# Designing a minibinder against a Nudix hydrolase domain

The target is a Nudix hydrolase domain-containing protein from Arhodomonas aquaeolei.

Target sequence: MSGGAHPGAPERLFVDHRGGIRRCPPGQSPRTRAGIHGVLTCNARVLLVRPPGGNWLELPGGGIDPGEDPTRALQRELREEAGVRVAGVELAATAEIAMQTRYYAANHDEYWHYDQTFRLIPLSGEPTLHPPEEHGHEVLWLPLAELHGEALHHLHRAALDRLLGLCT

Starting minibinder: MEIYSLSKEAIKELKENPDEFIPELIELIKSPGLWSLRLRNGDLDISISGKTPEEIEKKLTKAIKKYIKKDKK

Computed backbone of the complex, before any changes:
């Protein structure tokens, strides 16, 4: 069932990557977006990336095209953003959460109904890091104990807290 | 703990219509496993925890109304 607007309903609130809250402008129609991100852990560390020009860390991942296999999308994003090459079978989740968020994507200047999956993937050993295929990304294995001290994408911090049972 | 900030416009809405704004805010931020919430902006710094969106809504409403009464003096 589509959720049509109720008569007299106000614009809805949206959250951005910094936890900033705003309303979608009245003339804009939010679009639906699906995404997947990997929470890859190894030796009490988590794989994070810093986007080009960004002063925050985030989980590797990105959008899933309609009909695209989510594991293949995650595999592609890991290669592109983090330079991590892992087989699809190694991306089997031990836990997964879904988040439906009204999200303002500042880098697109767009408002999304964002359907995200965060997949916890414990690895037995650190994979070899290659240069990320997308220029400008910084890649690091961050100790979990240090997460509280970092500027982290708002939604990704929420996902990490829930998947790993952290109080950061 | 998830930390949120409100634009100047959102703060104005919160102060003027807390009973309408707070349920909208809770609806935005609720998701499976919401355990704690911190709302920070300027002199506003409120931390709330709870096991259900309803519990958090009640606690936040109480804290915001207390803040509004102090701010209007």

All structures and binding outcomes here are computed predictions, not measurements.

## The binder's helices

The first mutant is Glu24→Asp/Leu28→Ile, and it pushes predicted binding downward. In the parent sequence, Glu24 forms a salt bridge with the target's Arg23, while Leu28 nestles among the target's Leu13, Phe14, Ile21 and Arg102. The mutant cannot be placed reliably, so its contacts are unknown. Isoleucine branches closer to the backbone than leucine and may fit this patch poorly, but either mutation could be responsible. The parent stays.

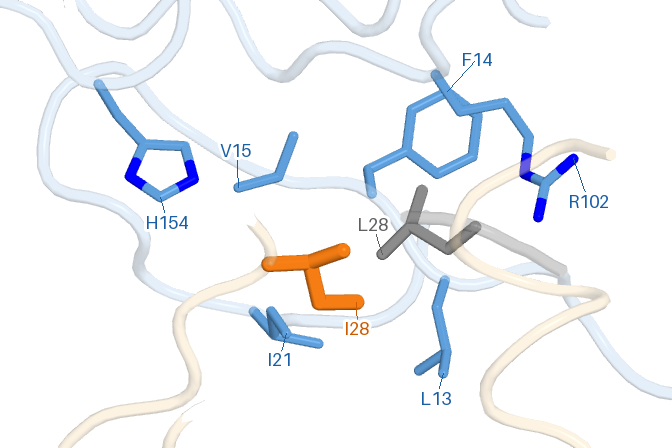
Leu28→Ile, laid onto the earlier pose near the target's Leu13, Phe14, Ile21 and Arg102, with the old side chain gray, the new one orange and target residues blue. Only one of the repeated predictions is pictured each time, with dashes for its possible hydrogen bonds; the text follows the consensus of the predictions, so the two can differ.

With Glu13→Arg/Leu25→Pro, the binder is expected to bind less avidly. Glu13 also pairs with the target's Arg23, and arginine would turn that attraction into repulsion. Leu25 only grazes the target's Leu13 and Ile21, but proline could disrupt the second helix, where it sits. No dependable pose emerges to test either idea, and the mutant is dropped.

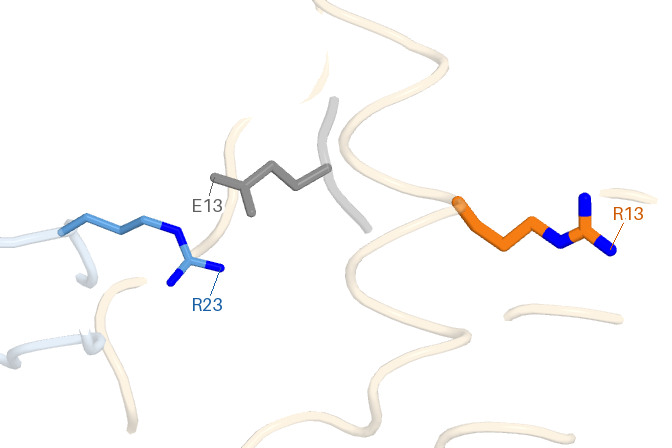
Glu13→Arg, laid onto the earlier pose beside the target's Arg23.

With Tyr4→Leu/Leu28→Ala/Pro32→Lys, affinity will probably decrease. Tyr4, on the binder's first strand, lies against the target's Val15, Gly19, Ile21 and His154 and hydrogen-bonds to the histidine. Leucine cannot make that side-chain bond, alanine removes most of Leu28's nonpolar bulk, and lysine brings positive charge to a position near the target's Arg162. Any of these might explain why the pose becomes uncertain. The parent is kept.

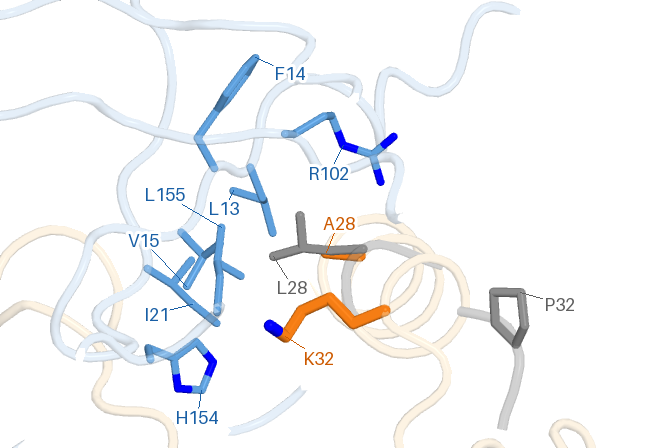
Leu28→Ala and Pro32→Lys, with target residues including Leu13, Phe14, Ile21 and Leu155.

Modelling Glu13→Arg/Leu25→Ala suggests poorer binding, again without a trustworthy pose. Alanine suits a helix, so proline alone is unlikely to explain the earlier result. Suspicion falls on the shared charge reversal beside the target's Arg23, although both mutants also lose the binder's Leu25. This one is set aside too.

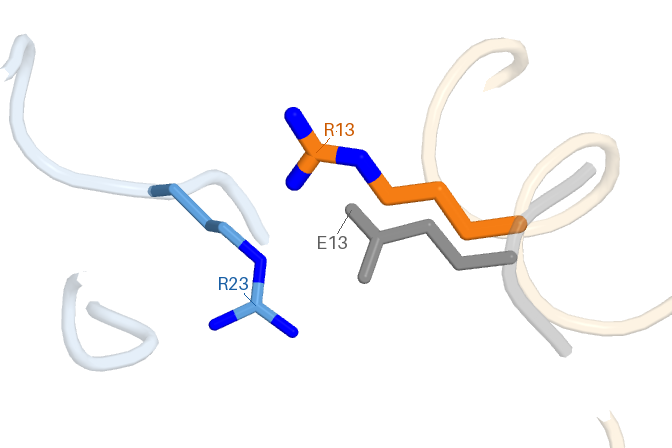
Glu13→Arg, overlaid on the earlier pose with the target's Arg23.

In the modelled complex, Glu13→Asp/Pro32→Ile binds far more favorably than the parent. Asp13 keeps the salt bridge to the target's Arg23. Where Pro32 merely brushed the target's Arg162, Ile32 hydrogen-bonds to it through the binder's backbone and rests against the target's Leu155. The binder's Glu2 also gains contacts with the target's Arg157 and Ala158, while approaching the like-charged Asp161. The new nonpolar contact is a plausible source of the gain, though it is not tested alone. This mutant becomes the parent sequence.

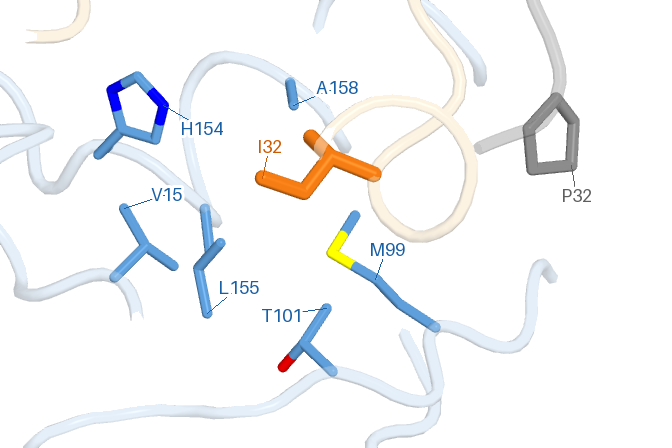
Pro32→Ile, with the old binder laid onto the new pose, near the target's Val15, Met99, Thr101 and Leu155.

## The binder's first strand

Glu2→Ile/Leu6→Trp moves predicted binding downward. Ile2 still touches the target's His154, Arg157 and Ala158, but loses glutamate's hydrogen bond to the Ala158 backbone. Trp6, despite its size, reaches only the target's Ile21, as leucine did. The hydrogen bond may be worth more than relief from the repulsion of the target's Asp161. Neither mutation is kept.

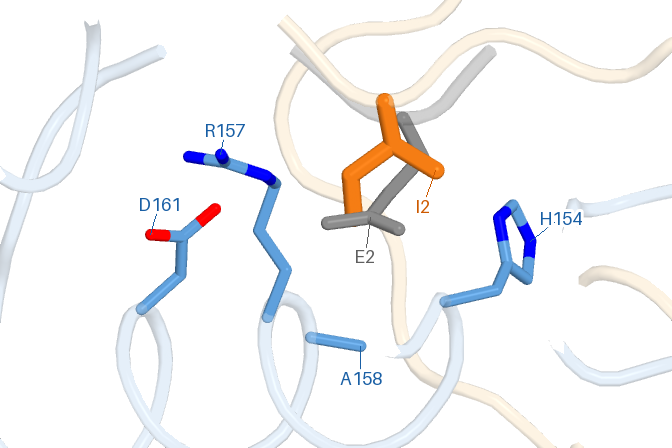
Glu2→Ile beside the target's His154, Arg157, Ala158 and Asp161.

With Ser5→Asn/Ser36→Tyr, the binder is predicted to bind about as before. Binder residue 5 pairs with the target's Gly19 and Ile21 through backbone hydrogen bonds, which asparagine makes just as serine does. Tyr36, on the second strand, adds a contact with the target's Cys167 that serine lacked, without evident benefit. The parent is unchanged.

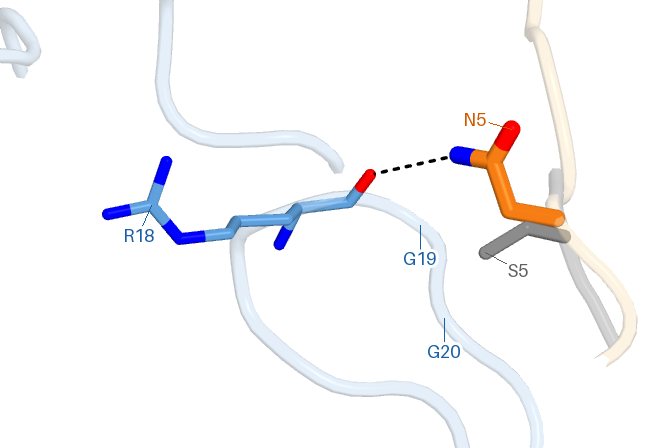
Ser5→Asn next to the target's Arg18, Gly19 and Gly20.

After Ile3→His/Glu27→Asp/Lys73→Gln, affinity will probably increase. His3 preserves the backbone hydrogen bond to the target's His154, and binder residue 73 makes no lasting contact in either form. In the second helix, the shorter Asp27 pairs with the target's Arg102, where Glu27 was pairing with Arg12. The binder's Ser31 now touches and hydrogen-bonds to the target's Thr101, so the helix may be seated more snugly. All three mutations carry forward, with no way to divide the credit.

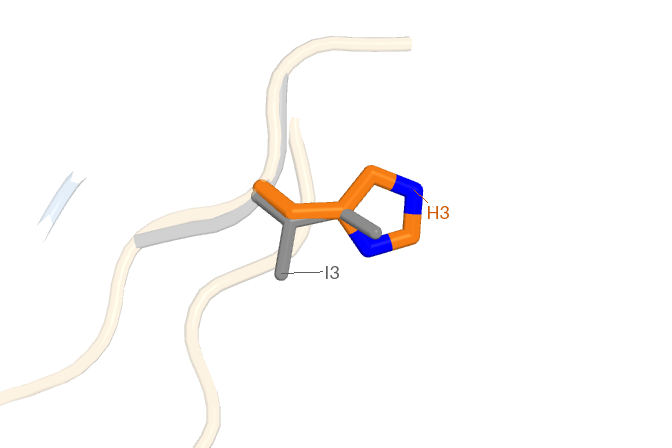
Ile3→His, with no target residue close enough to be drawn.

## The second helix and the loop after it

Modelling Glu24→Asp/Leu34→Ile suggests better binding. Asp24 stays against the target's Arg12 and Leu13, but trades glutamate's salt bridge with Arg23 for bridges to Arg12 and Arg102. It also adds hydrogen bonds to the target's Leu13 backbone and, through its own backbone, to Arg102. In the loop, Ile34 settles against the target's Ala158 and Arg162, where leucine had no steady contact, and the binder's Glu2 gains a hydrogen bond to the target's His154.

This is the new parent sequence. Glu24→Asp also appeared in the first mutant, so that predicted loss may have come from Leu28→Ile or from the different background.

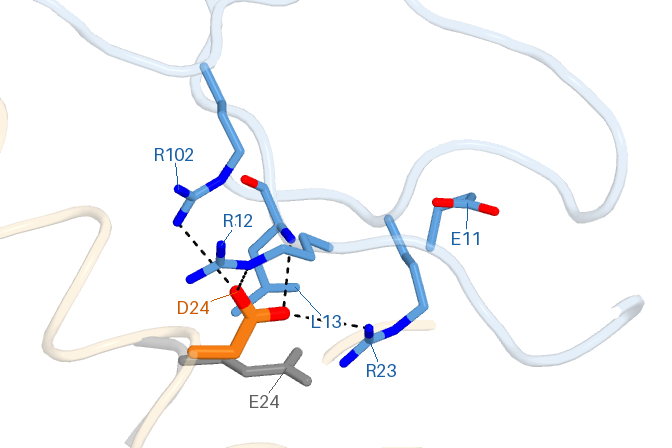
Glu24→Asp among the target's Arg12, Leu13, Arg23 and Arg102.

In the predicted complex, Glu20→Lys/Leu28→Phe binds far less favorably than the parent. Glu20 had no stable partner, whereas Lys20 puts a positive charge near the target's Arg23. Phe28 keeps leucine's contacts with the target's Leu13, Phe14, Val15 and Ile21 but loses Arg102. Farther away, the binder's Glu2 loses its hydrogen bonds to the target's His154 and Ala158. Repulsion, an oversized ring or both may be unsettling the interface, and the parent stays.

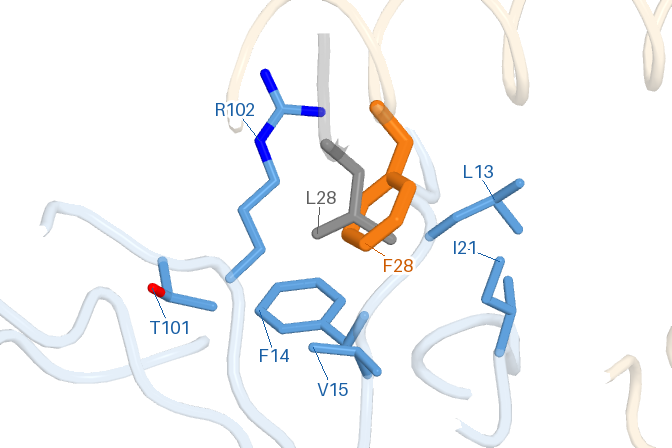
Leu28→Phe among the target's Leu13, Phe14, Val15, Ile21 and Arg102.

## The strand and the target's Gly19 and Ile21

Glu2→Thr/Tyr4→His lowers predicted binding. Thr2 still touches the target's His154 but makes neither of glutamate's hydrogen bonds, perhaps because it is too short. His4 bonds to the target's Gly19 backbone and stays against Ile21 and His154, yet gives up tyrosine's contact with Val15. The binder's Ile32 picks up that valine, but its Ser5 loses the pairing with the target's Gly19, its Asp27 the bridge to Arg102, and its Ile34 the contact with Ala158. The mutant is discarded.

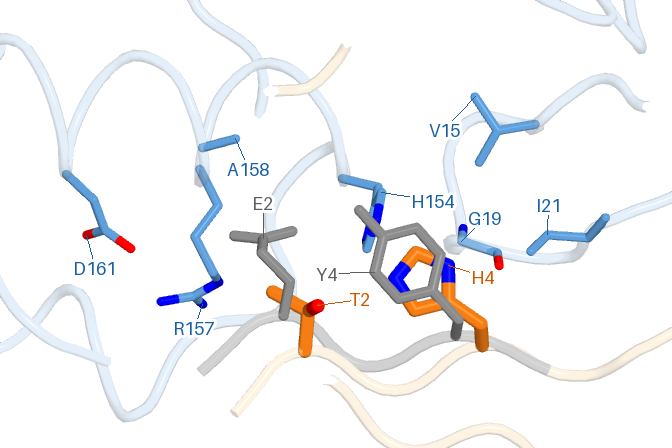
Tyr4→His and Glu2→Thr near the target's Val15, Gly19, Ile21, His154 and Ala158.

With Ser5→Lys/Asp13→Ser, the model expects the binder to bind more avidly. Lys5 keeps the backbone pairing with the target's Gly19 and Ile21. Ser13 remains against the target's Arg23, with a hydrogen bond in place of the salt bridge. These contacts do not explain the gain, but they suggest that binder position 13 need not be acidic. Both mutations enter the parent sequence.

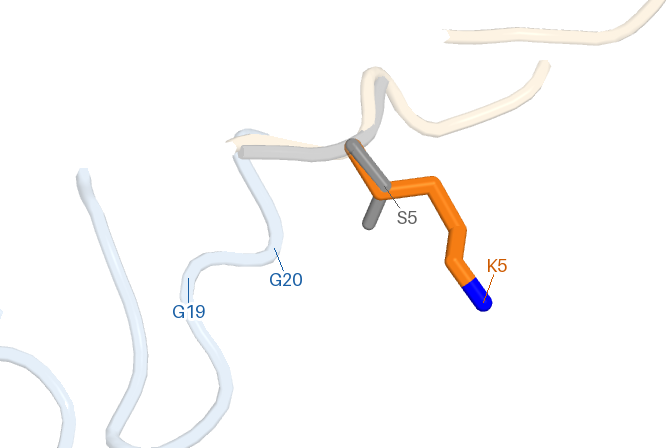
Ser5→Lys beside the target's Gly19 and Gly20.

## Around the target's Leu13, Arg12 and Arg102

Given Ala10→Phe/Leu28→Trp/Gly33→Asn, affinity will probably fall sharply. In the parent, Ala10 just skims the target's Leu13 and Ile21, Leu28 sits against both, and Gly33 lightly touches the target's Arg162. Two large rings may overcrowd that nonpolar patch, and replacing glycine may strain the binder's loop. The model finds no convincing pose, so these remain guesses, and the parent stands.

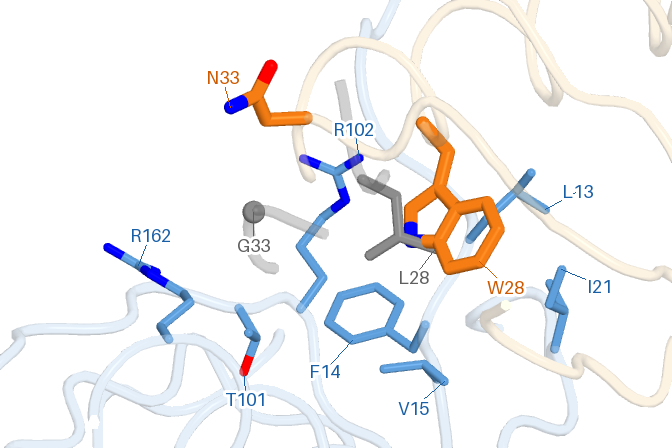
Leu28→Trp and Gly33→Asn, with target residues including Leu13, Ile21, Arg102 and Arg162.

Modelling Glu2→Asp/Leu6→Ala/Asp27→Asn suggests much poorer binding. Asp2 loses glutamate's hold on the target's His154 and Ala158, and Ala6 scarcely reaches the target's Ile21, which leucine covered. Neutral Asn27 gives up salt bridges to the target's Arg12 and Arg102 and meets the target's His6 instead. The binder's Ser13 also parts from the target's Arg23. New contacts, including those of the binder's Pro23 with the target's His6 and Ala9, apparently do not compensate. None of the mutations is kept.

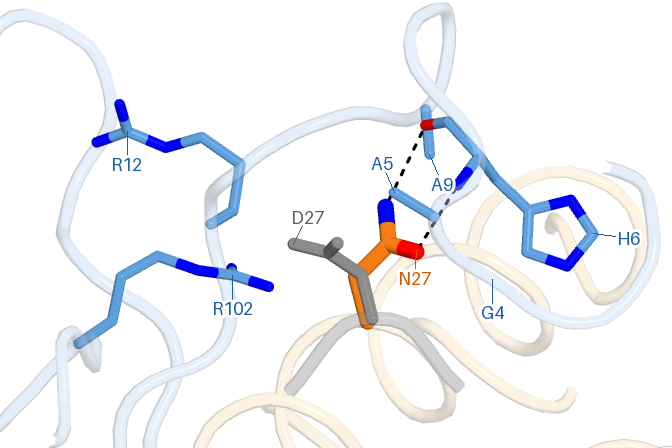
Asp27→Asn with the target's His6, Ala9, Arg12 and Arg102.

In the computed complex, Ser13→Glu/Asp24→Glu binds far less favorably than the parent. Both restored glutamates form salt bridges with the target's Arg23, but Glu24 gives up aspartate's bridge to the target's Arg12 and its hydrogen bond to the Leu13 backbone. The binder's Ser7 also loses the target's Ile21 and Arg22, and its Ile34 loses Arg162. Two long acids drawn to one arginine may pull the binder out of position. The parent is retained.

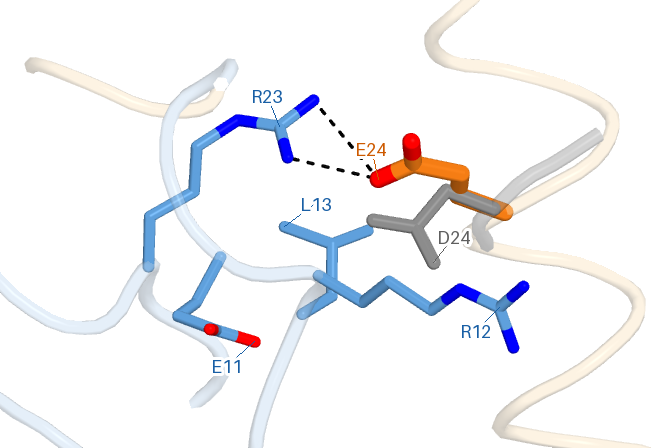
Asp24→Glu near the target's Arg12, Leu13 and Arg23.

## The binder against the target's helix

Leu28→Phe/Ile32→Glu drives predicted binding steeply downward. Phe28 touches the same target residues as leucine. Glu32, however, leaves the target's Leu155 and Arg162 for Thr101 and the Arg102 backbone. The whole pose shifts, and the binder's Glu2 loses contacts with the target's His154 and Ala158. A charge probably suits Ile32's nonpolar site badly, though the earlier Phe28 mutant also disturbed Glu2. The parent stays.

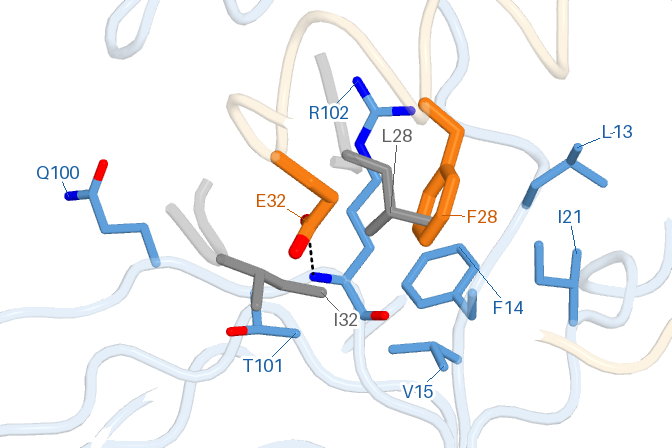
Leu28→Phe and Ile32→Glu near the target's Leu13, Phe14, Thr101 and Arg102.

With Glu2→Asp/Glu9→Ile, the binder is expected to bind much less avidly. Asp2 touches the target's His154 and stays near the like-charged Asp161, but lacks glutamate's hydrogen bonds to His154 and Ala158. Ile9 loses Glu9's faint contact with the target's Arg23. The binder's Tyr4 gains a hydrogen bond to the target's His154, while its Ile34 slips off Arg162. Aspartate seems to keep the repulsion without the reach that offsets it. This mutant is also dropped.

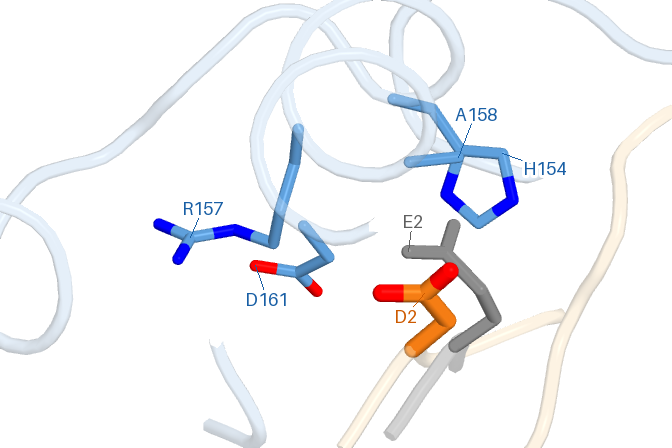
Glu2→Asp beside the target's His154, Arg157, Ala158 and Asp161.

## What this target wants from a binder

The best design is the Ser5→Lys/Asp13→Ser mutant, which also inherits Ile3→His/Glu24→Asp/Glu27→Asp/Pro32→Ile/Leu34→Ile/Lys73→Gln. It has a confidently modelled interface and is predicted to bind far better than the starting design.

Final sequence: MEHYKLSKEAIKSLKENPDEFIPDLIDLIKSIGIWSLRLRNGDLDISISGKTPEEIEKKLTKAIKKYIKKDKQ

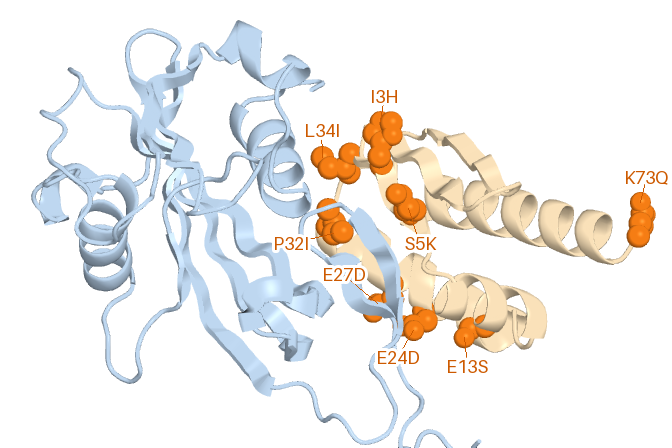
The whole final complex, with the target pale blue, the binder pale orange and side chains that differ from the start as orange spheres.

The predictions favor a binder whose backbone pairs with the target's Gly19 and Ile21 through residues 5 and 7, and with His154 through residue 3. Side chains at binder positions 3 and 5 appear to have some freedom. Along that strand, the models prefer a long acid, Glu2, reaching the target's His154 and Ala158, with Tyr4 and Leu6 covering the target's Ile21.

They also favor medium-sized aliphatic side chains: Leu28 on the target's Leu13, Phe14, Val15 and Ile21, Ile32 on its Leu155, and Ile34 on its Ala158 and Arg162. The binder's Phe21 and Leu25 add cover for the target's Leu13. Around this core, the short acids Asp24 and Asp27 suit the target's Arg12 and Arg102, while the small, polar Ser13 and Ser31 meet its Arg23 and Thr101.

The predictions argue against positive charge at binder positions 13 and 20, charge at 32, loss of the acid at 27, and replacement of Glu2 or Leu28, whose alanine, isoleucine and aromatic substitutes all appeared only in lower-ranked mutants. Because every mutant combines mutations, each of these preferences is an inference.